The site studied on the DUF6129 domain-containing protein from Methylococcaceae posed a problem of mixed chemistry. Across its helices, strands and loops, aliphatic side chains lay among charged and hydroxyl groups, which are costly to strip of water unless they find new partners. The binder was a nanobody (VHH) of 116 residues.

Target sequence: MALTTEAIEQIRGQLETEATAAQHLAALRQAFPGLSMTRCDASDIDTETPVLETARFNLYLLDAADHCAHVTADPSRATGLILAEKAKGAVK

Starting nanobody: EVQLVESGGGLVQPGRSLTLSCAASGFDILDFDMGWYRQAPGKQRELVAAINVLRTDYADSVKGRFTISRDNAKNSIYLQMNSLRPEDTALYYCAAFDLVTEETYWGQGTQVTVSS

All structures were modeled, and every binding outcome was a prediction drawn from them, not a measurement. Each variant was made from, and compared with, the best design so far, termed the working design. Numbering is sequential along each chain and follows no antibody scheme.

## L30W and V100A

The starting nanobody could not be placed reliably on the target, so L30 in CDR1 and V100 in CDR3 had no assignable contacts. Relative to it, L30W and V100A together strengthened the predicted association, and both were carried forward. W30 rested against target A64 and A69, and A100 against target L25 and A26. Both contacts plausibly buried nonpolar surface, but this variant could not separate their contributions.

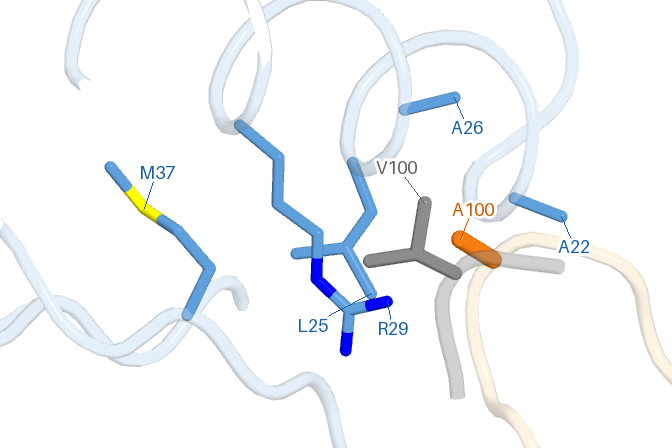
V100A, with the old side chain in gray, the new one in orange, and target A22, L25, A26, R29 and M37 in blue. Throughout, dashed lines are the polar contacts of just the one model drawn; the discussion ignores those that don't recur across predictions.

## W30M

W30M replaced the indole lying against target A64 and A69. This change was expected to strengthen the complex, and it entered the working design. M30 only grazed target S36, T38, L62, A64 and A69, suggesting that a slender, flexible chain was more easily accommodated than a rigid ring.

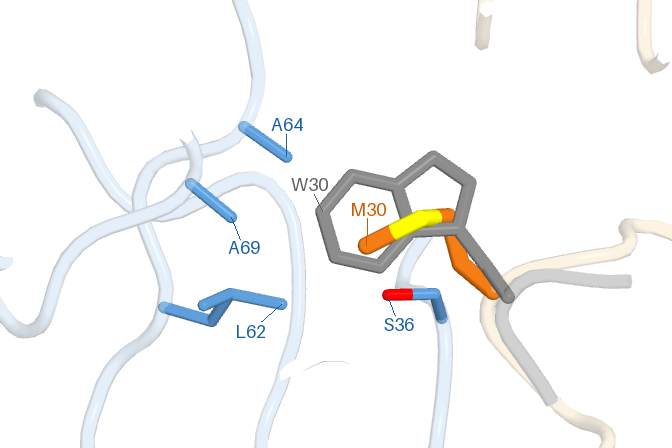
W30M beside target S36, L62, A64 and A69.

## A100V

A100V restored the original valine where alanine met target L25 and A26. Introducing it greatly decreased predicted affinity, and alanine was retained. No reliable binding orientation remained, perhaps because the target helix lay too close to admit a branched side chain comfortably.

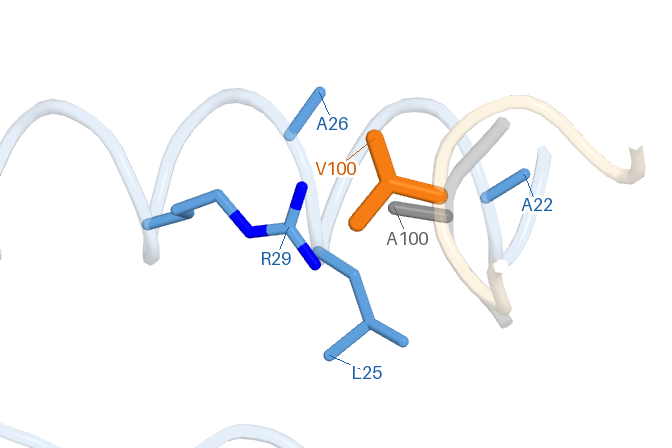
A100V facing target A22, L25, A26 and R29.

## R55N and A100Y

R55N replaced the CDR2 arginine that formed a salt bridge with target D44, while A100Y enlarged the residue against target L25 and A26. With both in place, modeled binding was far weaker than for the working design. The nanobody could not be positioned with confidence. Loss of the charge pair, crowding by tyrosine, or both may have been responsible.

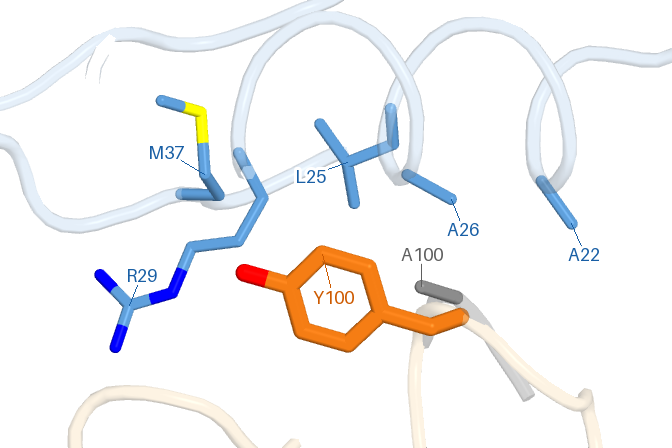
A100Y near target A22, L25, A26, R29 and M37.

## L99F

L99F altered a CDR3 leucine that lay against target T38 and R39 and made a backbone hydrogen bond to the latter. The prediction was that this change weakened binding severely. No dependable arrangement of the chains emerged, possibly because a flat ring fitted poorly against this strand.

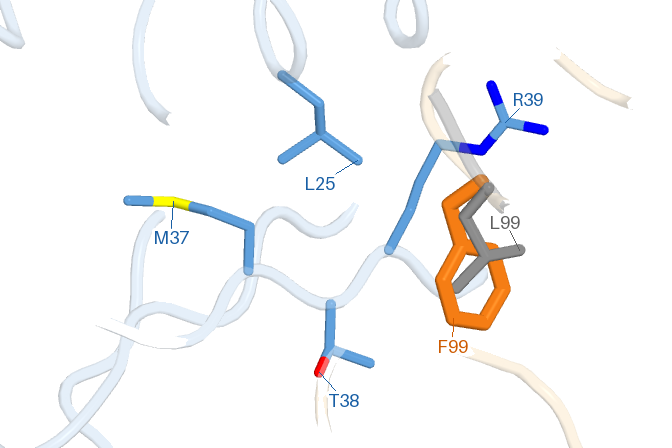
L99F alongside target L25, M37, T38 and R39.

## D28Y

D28Y replaced a CDR1 aspartate in marginal contact with target S36. Relative to the working design, it strengthened the computed association and was adopted. Y28 itself made no persistent contact. Elsewhere, binder D31 gained a hydrogen bond to target S36 and a backbone hydrogen bond to T38, and binder V53 also met T38. Binder D31, L54 and L99 lost packing against target R29, C40 and T38, respectively. The benefit therefore seemed indirect, perhaps a resettling of the loops.

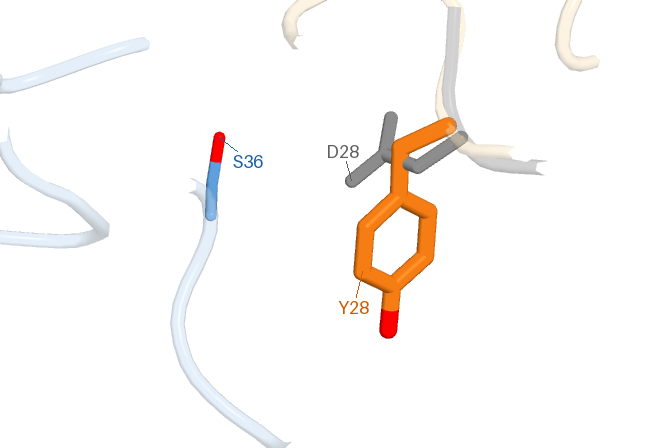
D28Y shown with target S36.

## M30W

M30W returned tryptophan to the place where methionine skimmed target S36, T38, L62, A64 and A69. It was expected to weaken the complex greatly, and methionine stayed. W30 now lay against and hydrogen-bonded to S36, rather than resting on the alanines as before. The hydrogen bonds recently gained by binder D31 vanished, as did the contact of binder V53 with target T38, although binder L54 and L99 recovered their packing. The ring probably displaced its neighbors from the strand.

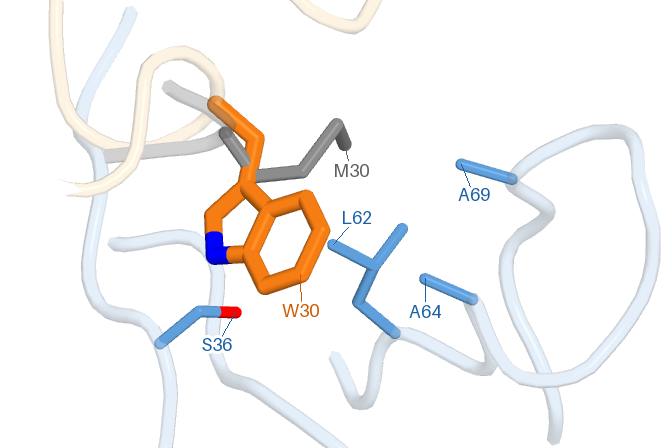
M30W among target S36, L62, A64 and A69.

## D57N and A100V

D57N neutralized a CDR2 residue with no lasting target contact, and A100V again enlarged the alanine against target L25 and A26. Introducing the pair sharply decreased predicted affinity. N57 remained unengaged, V100 additionally reached target R29, and binder D31 lost its backbone hydrogen bond to target T38. Valine was the likelier cause, given its earlier result alone.

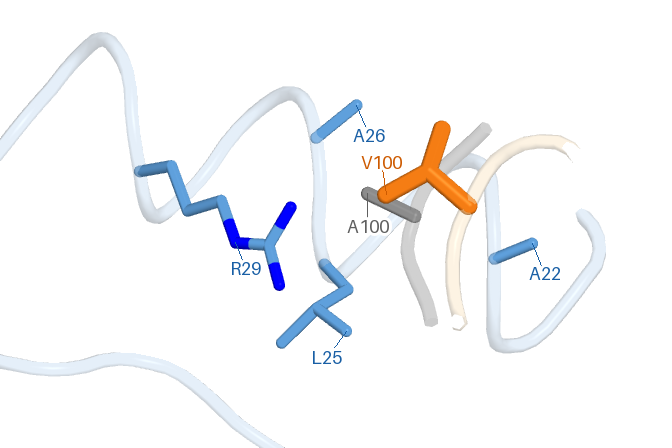
A100V beside target A22, L25, A26 and R29.

## L54Q and E102Q

L54Q replaced the CDR2 leucine covering target I45 and I82. E102Q neutralized the CDR3 glutamate that touched target A22 and formed a salt bridge with R39. With both in place, predicted binding was far weaker than for the working design, and no trustworthy placement was found. Losing either the hydrophobic side chain or the charge could have accounted for this.

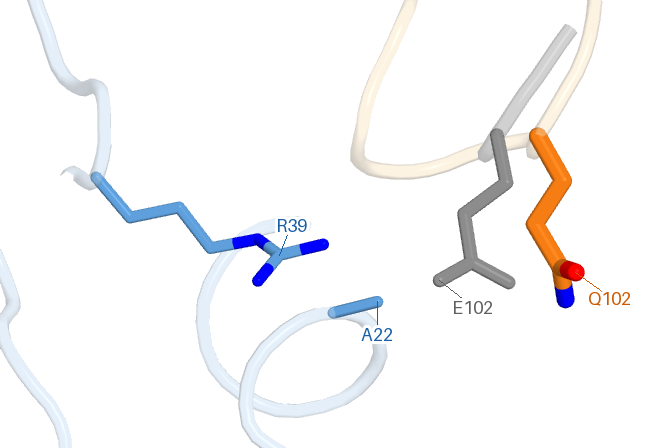
E102Q, with the variant laid onto the earlier design's pose, near target A22 and R39.

## L99D

L99D put a carboxylate where leucine lay along target R39 and made a backbone hydrogen bond to it. The prediction was for much weaker binding, and leucine was kept. The complex had no well-defined geometry. Despite the neighboring arginine, a short acid apparently could not stand in for a nonpolar side chain.

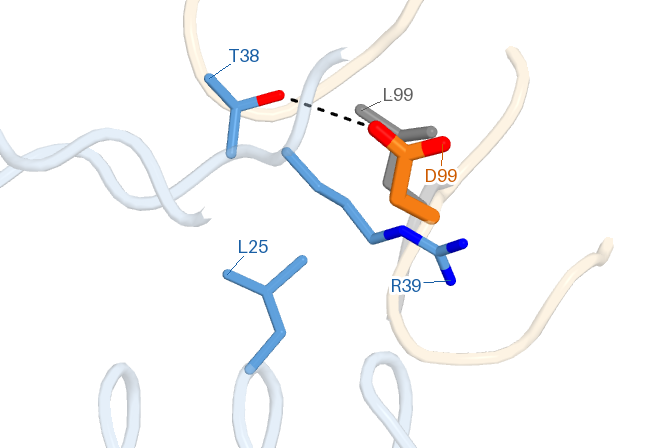
L99D near target L25, T38 and R39.

## L54V

L54V shortened the side chain spanning target I45 and I82. Relative to the working design, it weakened the modeled association. V54 reached only I45, and binder D31 lost its hydrogen bonds to target S36 and T38. This patch seemed to require length as well as hydrophobicity.

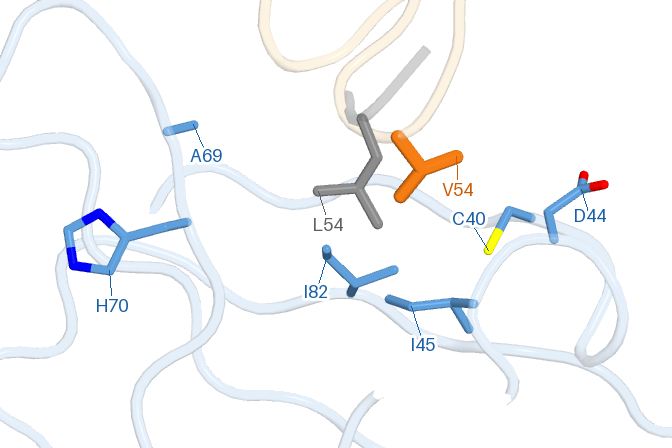
L54V with target C40, D44, I45, A69, H70 and I82.

## N52K

N52K replaced a CDR2 asparagine hydrogen-bonded to target D44. The change was expected to strengthen the complex and was carried forward. K52 had no stable partner, and binder D31 lost its backbone hydrogen bond to target T38. However, binder M30 settled against target A64, D31 against target R29, and binder framework residue N72 hydrogen-bonded to the A64 backbone. These shifts, or longer-range attraction to D44, may have helped; the lysine's own contacts offered no explanation.

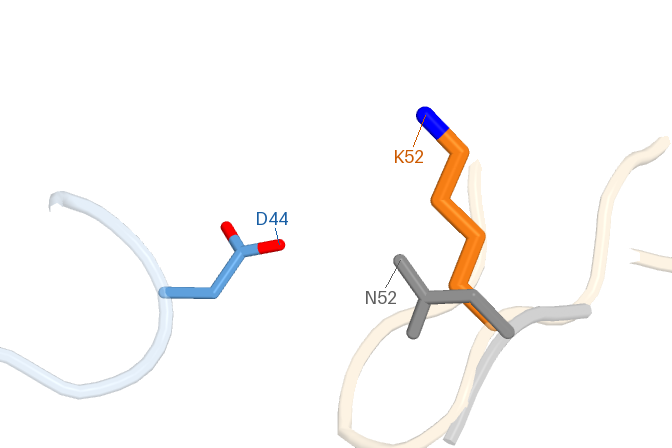
N52K shown with target D44.

## L99D in the K52 background

L99D again replaced the leucine lying along target R39, now with K52 in the binder. Introducing it greatly decreased computed affinity. D99 still touched R39, but the salt bridge from binder E102 to that arginine disappeared. So did the hydrogen bond from binder D31 to target S36 and the packing of binder V53 against target C40. The added acid may have disturbed an existing charge pair without supplying another.

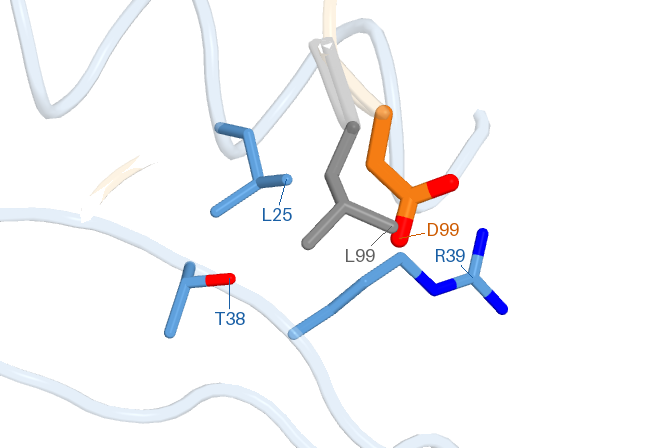
L99D alongside target L25, T38 and R39.

## R55Y and E102Y

R55Y and E102Y replaced the residues salt-bridged to target D44 and R39, respectively; E102 had also touched target A22. With both tyrosines in place, predicted binding was far weaker than for the working design. Y55 lay against D44 and hydrogen-bonded to it, Y102 found no steady partner, and binder D31 lost its bond to target S36. Neutral rings appeared to be poor substitutes for at least one of the charges.

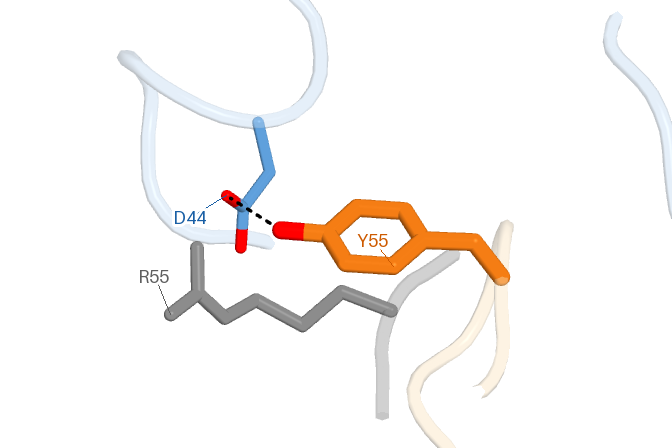
R55Y beside target D44.

## L99Q

L99Q offered a neutral amide in place of the leucine against target R39. This change was predicted to weaken binding. Q99 kept the packing and hydrogen-bonded to R39, including its backbone, yet binder D31, V53 and E102 lost the same contacts as with aspartate. The local hydrogen bonds apparently did not repay those losses.

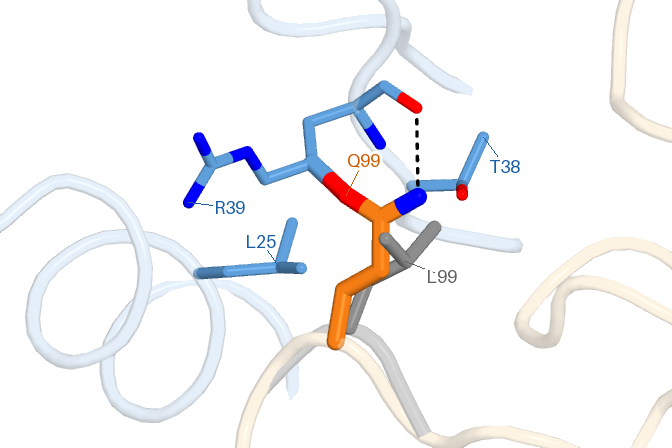
L99Q near target L25, T38 and R39.

## V53M

V53M lengthened the CDR2 valine nestled among target T38, C40, L62 and I82. Relative to the working design, it greatly weakened the predicted association. M53 retained only T38 and L62. Binder D31 and L54 lost packing against target S36 and I82, respectively, and binder N72 lost its bond to target A64. The longer chain probably wedged the surfaces apart.

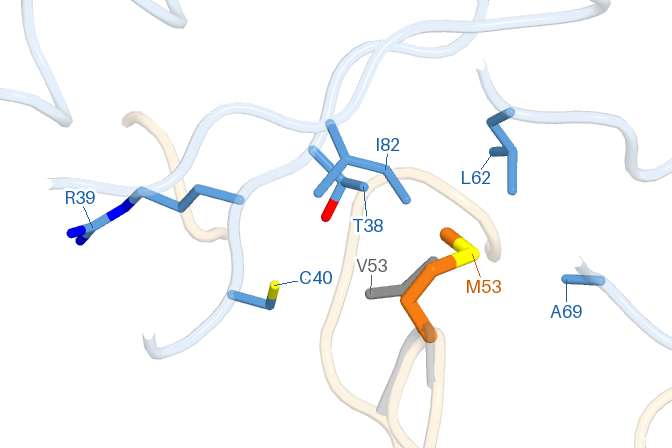
V53M among target T38, R39, C40, L62, A69 and I82.

## D31S

D31S trimmed a CDR1 aspartate that lay against target R29, S36 and M37 and hydrogen-bonded to each. It was expected to weaken the complex, and aspartate stayed. S31 preserved the backbone-mediated bonds with R29 and M37 but lost the packing and the bond to S36. Serine seemed too small for the role, and a new contact between binder Y28 and target L35 did not compensate.

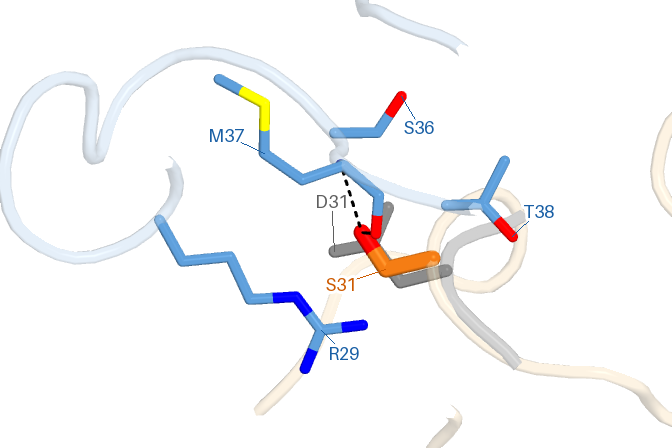
D31S beside target R29, S36, M37 and T38.

## D31E and A100K

D31E extended the acid against target R29, S36 and M37, while A100K replaced the alanine on target L25 and A26. With both in place, modeled binding was weaker than for the working design. E31 formed a salt bridge with R29 but lacked aspartate's hydrogen bond to S36 and backbone bond to R29. K100 also reached R29, and binder L99 regained target T38. Binder D98, however, lost its own salt bridge to R29, so one charge pair may merely have displaced another. Neither change was isolated.

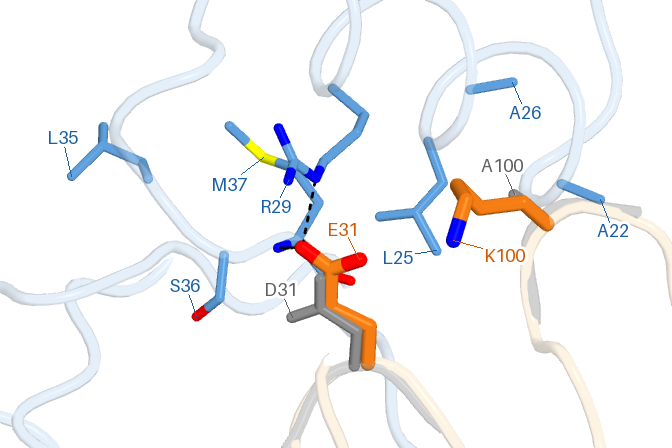
D31E and A100K with target A22, L25, A26, R29, L35, S36 and M37.

## Requirements of the site

The best design overall carried D28Y, L30M, N52K and V100A. It was predicted to bind far better than the starting nanobody, although its interface was modeled with only moderate confidence.

Final nanobody: EVQLVESGGGLVQPGRSLTLSCAASGFYIMDFDMGWYRQAPGKQRELVAAIKVLRTDYADSVKGRFTISRDNAKNSIYLQMNSLRPEDTALYYCAAFDLATEETYWGQGTQVTVSS

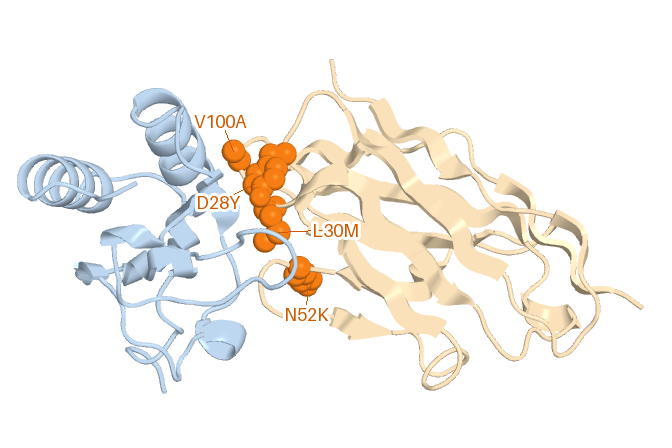
The whole final complex, with the target in pale blue, the binder in pale orange, and side chains differing from the start as orange spheres.

The predictions favored closely sized nonpolar side chains on the binder: valine at 53 among target T38, C40, L62 and I82, leucine at 54 across I45 and I82, leucine at 99 along R39, and alanine at 100 against L25 and A26. Methionine was preferred to tryptophan at 30, beside target A64. Binder Y28 and K52 were also favored, apparently for indirect effects.

The favored polar network joined binder D31 to target R29, S36 and M37, and binder N72 to the backbone of target A64 and D66. Binder R55, D98 and E102 supplied opposite charges to target D44, R29 and R39, respectively, although none was changed alone. On this evidence, a binder should preserve those pairings and avoid added bulk at 30, 53 and 100, shorter side chains at 31 and 54, and aromatic or polar replacements at 99.